Side-chain swaps in a nanobody against a Paracoccus DUF3168 protein

The target is a DUF3168 domain-containing protein from Paracoccus: MLEPSLALQTAVGDALAASPAVTAHVAPERIRAGSIRPEFMPAILLPAGNVEILGRAASGQTVAEVSLILHLWAVQDSSDVAQEIAGAVLAVLMDAPPAAGFWFDEWDRPSLAWVPDPDPAQSHSHAAIKLRAVIRWRAI

The starting binder is a nanobody, numbered sequentially along its chain: DVQLQASGGGSVQAGGSLRLSCVASQNLDIFSSLGWYRQVPGSQRERVALIIAGDIFYAGSVEGRFTISRDNAKNSIYLQMNNLKPEDSAVYYCRAQRGGAYWGQGTQVTVSS

Computed backbone of the complex, before any changes:
């Protein structure tokens, strides 16, 4: 059985890694799943998301609602790099990314919030980008 | 360009009924998903009912009490809400998906105890 949050993480991560506008700033190996705190910046992190199984379609496909929070981290300086990366990420995710082995029934446009750094001596920018979709796939 | 116009909200006592309507500016068959969402201030917008390729899915909190339906000739979707409870009080939004999401303006439902 496909795990829907990993499927969505993979599709989102692959779409971001395929964007020249994103990879001009963020190395592809820094677009990854795992913890929400990076070792190196800039980075885009995709922690595990939330899944709700809605049911089964008449075709036998499983339908689920999936939500993720994408985390963007960058060094804050006078160059506006964090905002440039955020703009590139939002542009990629305005439409549903390509999918393999599943289909989108709904894709919400992303929403972004800048997260204040509790240690202002560290010049970091942190954005949380909320993603939400309804997907379907055929379980074997 | 898609426009959705929601209507039918109002105030009722617990146990009452309301019927929400949403008229689309386009034929409903162009949409991959049609549905109703609701939002209480300070909370995330929550899924209530969806029509996806002829299949219907309800949130557990409304199943058995609410019925979503569509009328293609009128480009309309409906939400019949029966046995209303105070926790059903919210702004109800219709939604249609085609590439991006299109939202109605919302209609307030208020259920008093």
């Amino acid at each position: 059985m496909l795990e829907p949050s990993l499927a969505l993480q993979t599709a989102v991560g692959d779409a971001l890694a395929a964007s020249p506008a994103v990879t001009a700033h963020v190395a592809p190996e820094r677009i990854r799943a795992g913890s929400i705190r990076p070792e190196f910046m800039p980075a885009i992190l995709l922690p595990a998301g939330n899944v709700e199984i809605l049911g089964r379609a008449a075709s036998g496909q499983t339908v689920a609602e999936v939500s993720l929070i994408l985390h963007l981290w960058a060094v804050q300086d006078s160059s506006d790099v964090a905002q440039e990366i955020a703009g590139a990420v939002l542009a990629v995710l305005m439409d549903a990314p390509p999918a393999a082995g599943f289909w989108f029934d709904e894709w919400d446009r992303p929403s972004l919030a800048w997260v204040p750094d509790p240690d202002p001596a560290q010049s970091h920018s942190h954005a949380a980008i909320k993603l939400r979709a309804v997907i379907r796939w055929r379980a074997i | 360009d898609v426009q959705l116009q929601a209507s039918g909200g109002g105030s009722v006592q617990a146990g009452g009924s309301l019927r929400l309507s949403c008229v689309a500016s386009q034929n409903l068959d162009i949409f991959s998903s049609l549905g109703w969402y609701r939002q209480v201030p300070g909370s995330q917008r929550e899924r209530v009912a969806l029509i996806i390729a002829g299949d219907i899915f309800y949130a557990g909190s409304v199943e058995g009490r609410f019925t979503i339906s569509r009328d293609n000739a009128k480009n309309s979707i409906y939400l019949q809400m029966n046995n209303l409870k105070p926790e059903d009080s919210a702004v109800y939004y219709c939604r249609a998906q085609r590439g991006g999401a299109y939202w109605g303006q919302g209609t307030q439902v208020t259920v008093s105890s």

Every structure and outcome here comes from prediction, and no affinity has been measured.

Round 1. Asp55Tyr + Arg95Tyr changes two loops of the starting design, the first incumbent. The binder's Asp55, in CDR2, rests against target Ala57 and Ala58 and hydrogen-bonds to the Ala58 backbone. Its Arg95, in CDR3, forms salt bridges with target Glu106 and Asp108. The variant underperforms in silico by a wide margin, with no reliable pose. Losing those salt bridges is a plausible cause, though either tyrosine could be responsible.

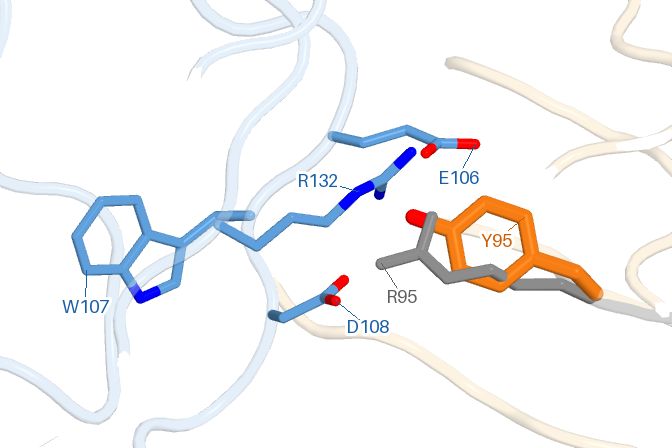
Arg95Tyr, overlaid on the incumbent's pose near target Glu106, Asp108 and Arg132, with the old side chain gray, the new one orange and target residues blue. Only one of the repeated predictions is pictured each time, with dashes for its possible hydrogen bonds; a bond that most other predictions lack is treated as absent in the text.

Round 2. Ser32Tyr + Leu50Ile alters a CDR1 serine that hydrogen-bonds to the backbone of target Asp105 and a CDR2 leucine that lies against target Glu106. In silico, the pair badly underperforms the incumbent. No convincing complex emerges. Tyrosine may be too large for a close approach to the backbone, or isoleucine's earlier branch may alter the packing.

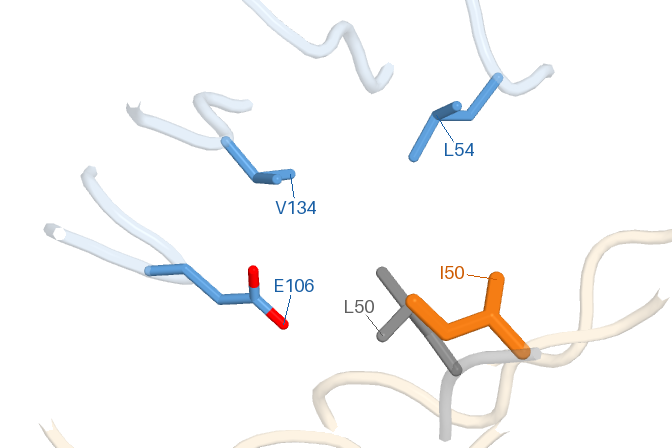
Leu50Ile beside target Leu54, Glu106 and Val134.

Round 3. Ser33Lys replaces a small CDR1 residue that touches and hydrogen-bonds to target Glu106. This single swap underperforms severely in silico, leaving the binder's placement uncertain. Lysine complements glutamate in charge, but it probably needs more room than serine leaves, and target Arg132 nearby may repel it.

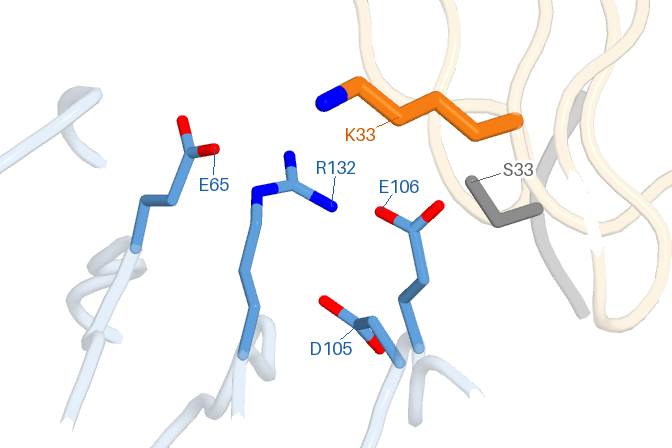
Ser33Lys with target Glu65, Asp105, Glu106 and Arg132.

Round 4. Ile52Phe puts an aromatic ring in CDR2, where isoleucine sits against target Asp105. The result underperforms heavily in silico, and no dependable pose is found. The rigid ring likely fits poorly in a space suited to a compact, branched side chain.

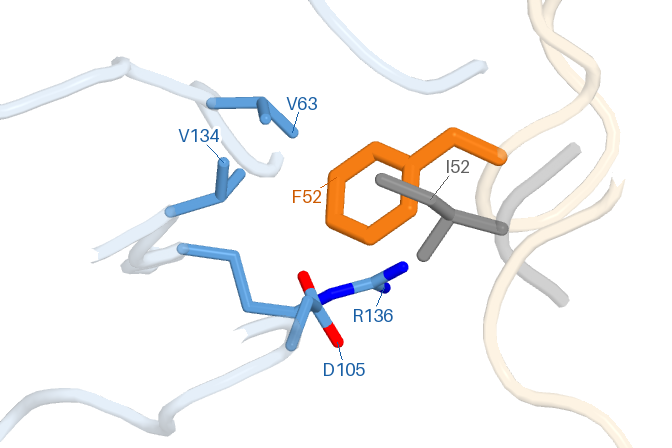
Ile52Phe among target Val63, Asp105, Val134 and Arg136.

Round 5. Asp55Pro changes only the binder aspartate that meets target Ala57 and bonds to the Ala58 backbone. By a large margin, it underperforms in silico. The model cannot place the variant with confidence. Proline removes both the carboxylate and the backbone NH while restricting the loop's shape, and any of these could matter.

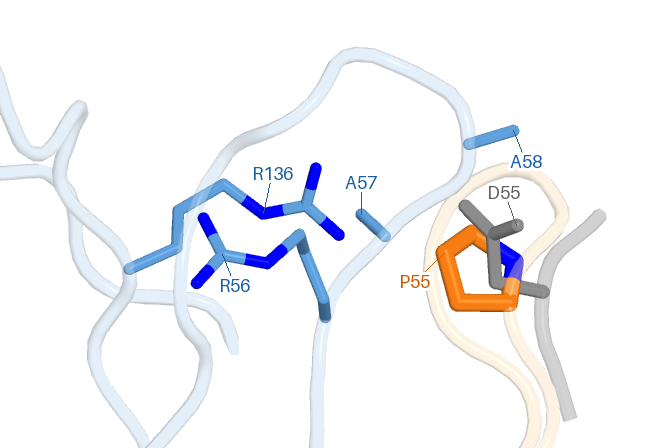
Asp55Pro, overlaid on the incumbent's pose beside target Arg56, Ala57 and Ala58.

Round 6. Gln97Trp enlarges a CDR3 residue that contacts target Glu106 and hydrogen-bonds to the backbone of target Trp107. The variant plainly underperforms in silico. The new ring lies across target Glu106, Trp107 and Asp108, and binder Asp55 gains a salt bridge to target Arg136. However, the bond to the Trp107 backbone disappears, as do binder Tyr37's hydrogen bonds to target Glu106 and Arg132. Broader packing seems a poor exchange for polar contacts on this charged patch.

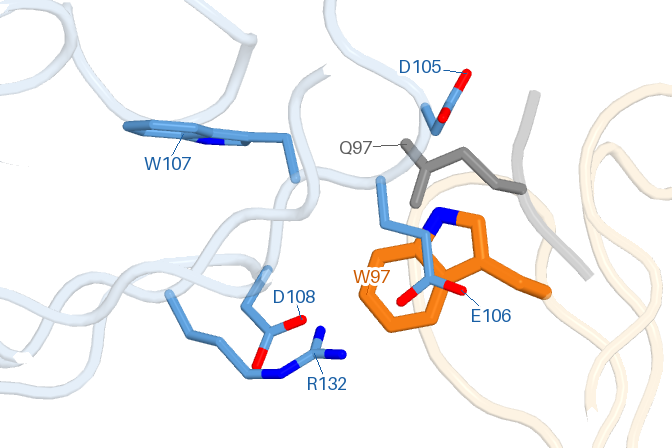
Gln97Trp against target Glu106, Trp107 and Asp108.

Round 7. Asp55Glu + Arg98Asn lengthens the binder's acid beside target Ala57 and Ala58 and replaces a CDR3 arginine that has no lasting target contact. Together the swaps outperform the starting design in silico, and both enter the new incumbent. Glu55 keeps the packing on both alanines but loses the backbone hydrogen bond, while Asn98 makes no steady contact. Binder Arg95 gains a hydrogen bond to the backbone of target Trp107. That might reflect a subtle adjustment of CDR3, but neither swap can be credited alone.

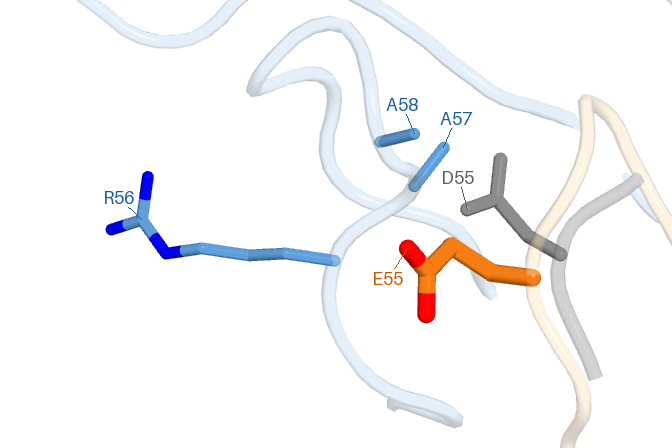
Asp55Glu next to target Arg56, Ala57 and Ala58.

Round 8. Phe57Trp expands the CDR2 ring that covers target Leu54, Gly55, Arg56 and Val63. Against the new incumbent, it underperforms sharply in silico and yields no trustworthy pose. Because glycine has no side chain, a flat ring can lie close to this target strand, and the larger indole may not match the available space.

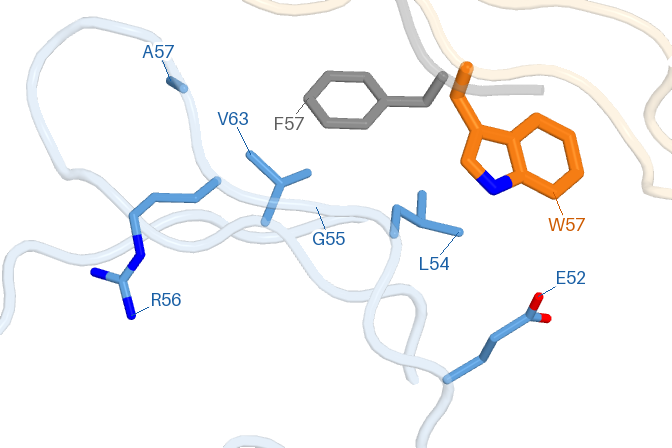
Phe57Trp over target Leu54, Gly55, Arg56 and Val63.

Round 9. Ser32Tyr + Arg95Leu replaces the binder serine bonded to the backbone of target Asp105 and the arginine that engages target Glu106, Asp108 and the Trp107 backbone. The combination greatly underperforms in silico, with no well-defined complex. Leucine can make none of the arginine's polar bonds, but Tyr32 also featured in round 2, so the cause stays ambiguous.

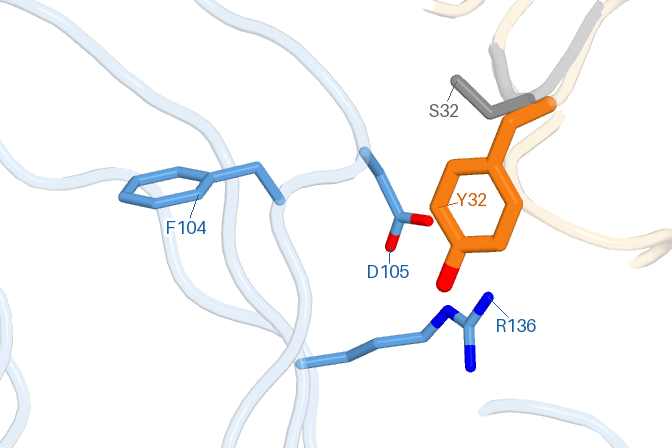
Ser32Tyr, overlaid on the incumbent's pose near target Phe104, Asp105 and Arg136.

Round 10. Arg95Lys keeps the positive charge at the binder position that bridges target Glu106 and Asp108. In silico it underperforms the incumbent by far, and its pose is unresolved. While this position serves both acids, charge alone appears insufficient. Arginine's broad guanidinium group can bond to several partners in a way that lysine's single amine cannot easily copy.

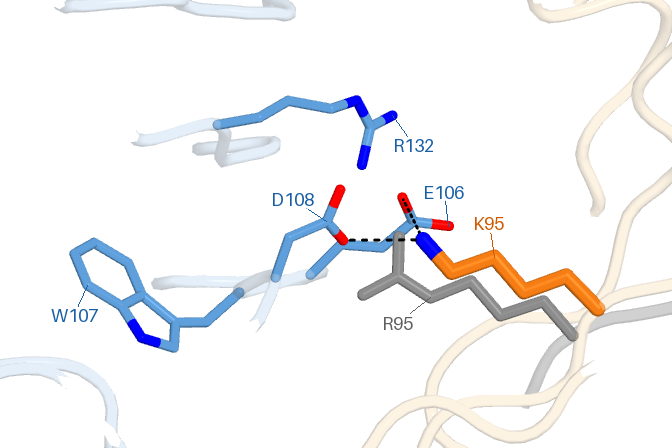
Arg95Lys with target Glu106, Trp107, Asp108 and Arg132.

Round 11. Ser33Gly + Glu55Ile removes the binder hydroxyl at target Glu106 and puts a hydrophobic residue where glutamate rests on target Ala57 and Ala58. This pair underperforms drastically in silico. No credible pose is available to inspect. Glycine may give up a useful hydrogen bond, or isoleucine may suit the CDR2 turn poorly.

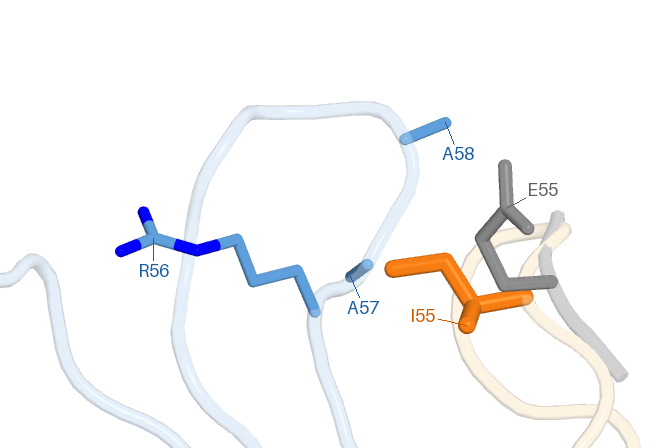
Glu55Ile, overlaid on the incumbent's pose by target Arg56, Ala57 and Ala58.

Round 12. Ser32Asn + Leu50Phe enlarges two binder residues, one bonded to the backbone of target Asp105 and the other touching target Glu106. The variant underperforms in silico by a long way and has no settled binding position. Crowding is possible at either site, but as in round 2, the two effects cannot be separated.

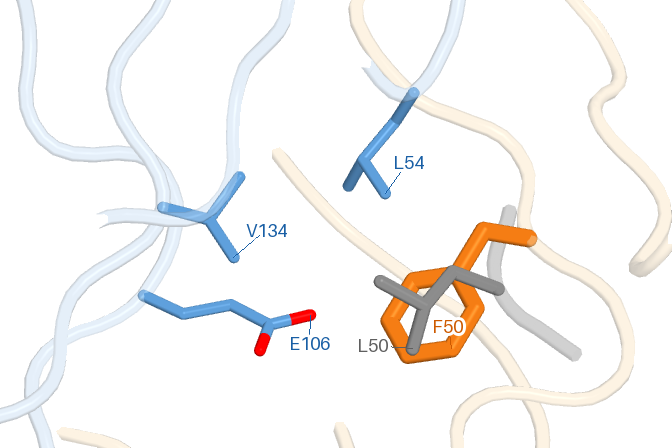
Leu50Phe near target Leu54, Glu106 and Val134.

Round 13. Phe57Met trades the binder ring on target Leu54, Gly55, Arg56 and Val63 for a flexible hydrophobic chain. Methionine strongly underperforms in silico, giving no reliable complex. Taken with round 8, this suggests that the patch prefers phenylalanine's particular size and flatness, and that hydrophobicity is not enough.

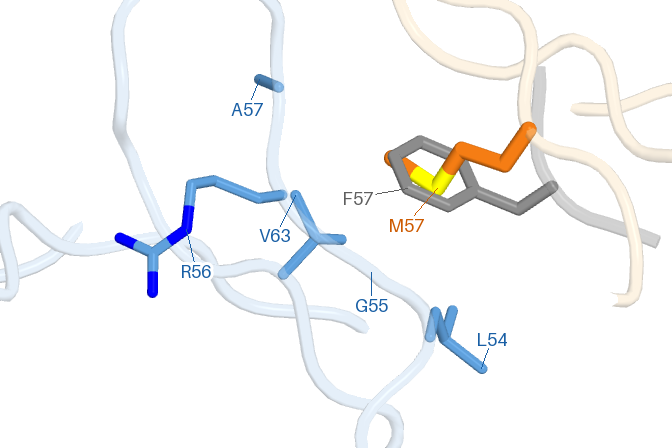
Phe57Met over target Leu54, Gly55, Arg56 and Val63.

Round 14. Ile30Ser + Gln97Arg changes a CDR1 isoleucine with no steady target contact and the CDR3 glutamine that meets target Glu106 and the Trp107 backbone. The pair outperforms the incumbent in silico, and both swaps carry forward. The pose shifts, and Arg97 forms salt bridges with target Glu106 and Asp108 while lying against target Arg132 despite their like charges. Binder Arg95 no longer bridges the acids. Binder Ser32 moves its hydrogen bond from the Asp105 backbone to Glu106, Ser33 adds a backbone bond to Glu106, and Tyr37 loses its bond to that residue. Arg97's fit to the acids is a likely explanation, although Ser30, still without target contact, could contribute indirectly.

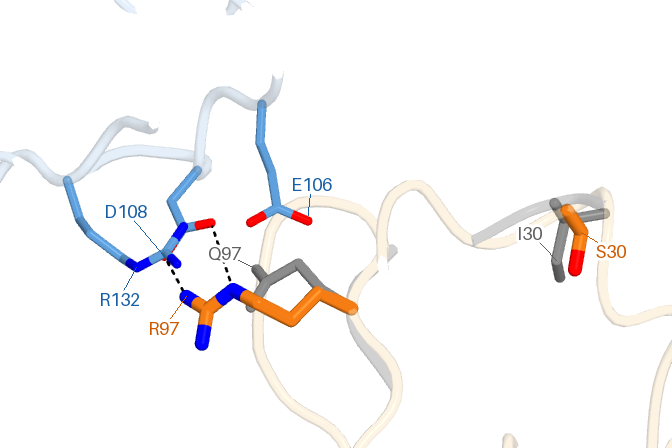
Gln97Arg + Ile30Ser, with the old binder overlaid on the new pose near target Glu106, Asp108 and Arg132.

Round 15. Arg95Glu reverses the charge of a binder residue whose only remaining interaction is its closeness to the similarly charged target Arg132. This swap outperforms in silico and joins the incumbent. Glu95 makes no steady target contact. Binder Arg47, in the framework, gains a salt bridge to target Glu65, though it leaves target Leu54 and comes near Arg132. Relief of repulsion at position 95 probably helps. The contrast with rounds 1, 9 and 10 suggests that Arg95 becomes dispensable once Arg97 takes over the acids.

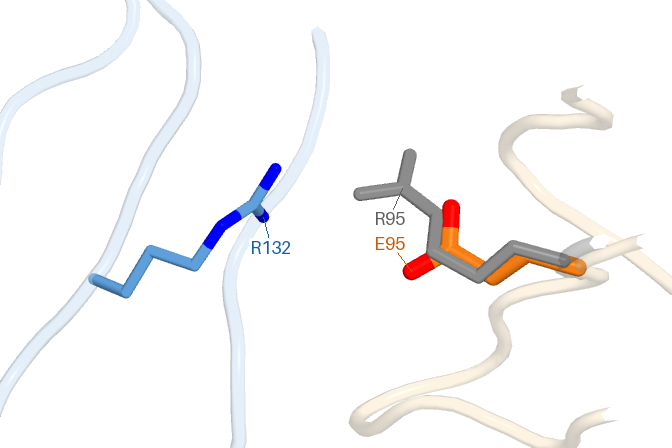
Arg95Glu near target Arg132.

Round 16. Ile52Thr puts a smaller, polar residue where the binder's isoleucine now packs against target Asp105, Glu106 and Val134. A large drop follows as the variant underperforms in silico. Thr52 hydrogen-bonds to Glu106 but loses the packing. Binder Ser32 also lets go of Glu106, and Ser33 loses its backbone bond to it. Isoleucine's shape seems to support the neighboring polar network better than an added hydroxyl does.

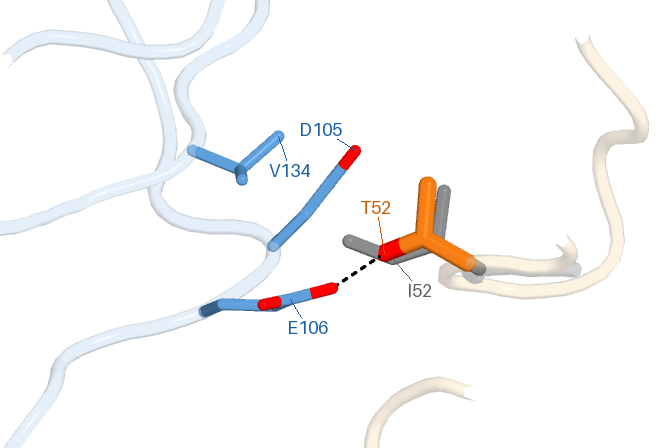
Ile52Thr beside target Asp105, Glu106 and Val134.

Round 17. Ile52Leu + Arg97Lys makes conservative changes to the binder isoleucine on target Asp105, Glu106 and Val134 and to the arginine bridging target Glu106 and Asp108. In silico, this design substantially underperforms the incumbent. Leu52 touches the same three residues, whereas Lys97 keeps a salt bridge only to Asp108, and binder Ser33 loses its backbone bond to Glu106. A weaker hold on Glu106 is the likely cost, but either swap could cause it.

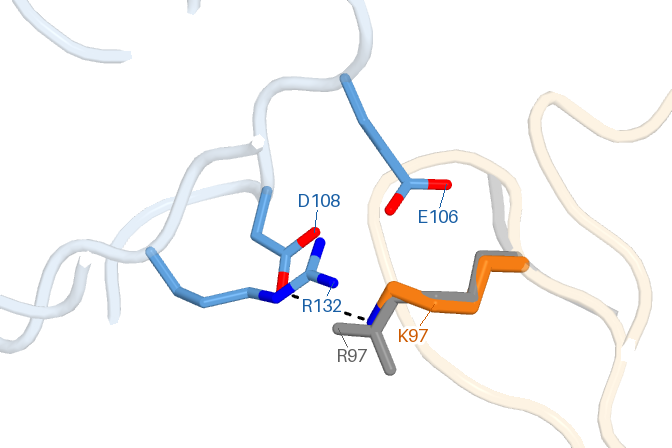
Arg97Lys with target Glu106, Asp108 and Arg132.

The best design overall is the incumbent from round 15, carrying Ile30Ser + Asp55Glu + Arg95Glu + Gln97Arg + Arg98Asn. It far outperforms the starting design in silico, and its interface is predicted with confidence.

Its sequence is: DVQLQASGGGSVQAGGSLRLSCVASQNLDSFSSLGWYRQVPGSQRERVALIIAGEIFYAGSVEGRFTISRDNAKNSIYLQMNNLKPEDSAVYYCEARNGGAYWGQGTQVTVSS

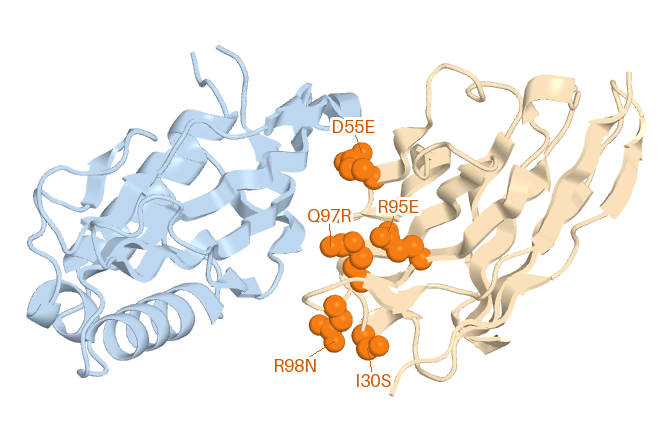
The final complex, with the target pale blue, the binder pale orange and the side chains that differ from the start as orange spheres.

For this target, the predictions favor a binder organized around target Glu106. Small hydrogen-bonding serines at binder positions 32 and 33 hold that acid, and an arginine pairs with both it and target Asp108. The preferred arrangement puts this arginine at 97, with glutamate at 95 in place of a second positive charge near target Arg132. Binder Arg47, never varied, pairs with target Glu52 and Glu65, while the backbone of binder Asn98 and Gly99 bonds to target Arg109.

In CDR2, the predictions favor close shape matching: isoleucine at 52 against target Asp105, Glu106 and Val134, phenylalanine at 57 over target Leu54, Gly55, Arg56 and Val63, and an acidic residue at 55 beside target Ala57 and Ala58. They disfavor lysine at 33, phenylalanine or threonine at 52, proline at 55, tryptophan or methionine at 57, and tryptophan at 97. They also argue against replacing the acid-bridging arginine, even with lysine, unless another arginine has taken over its contacts.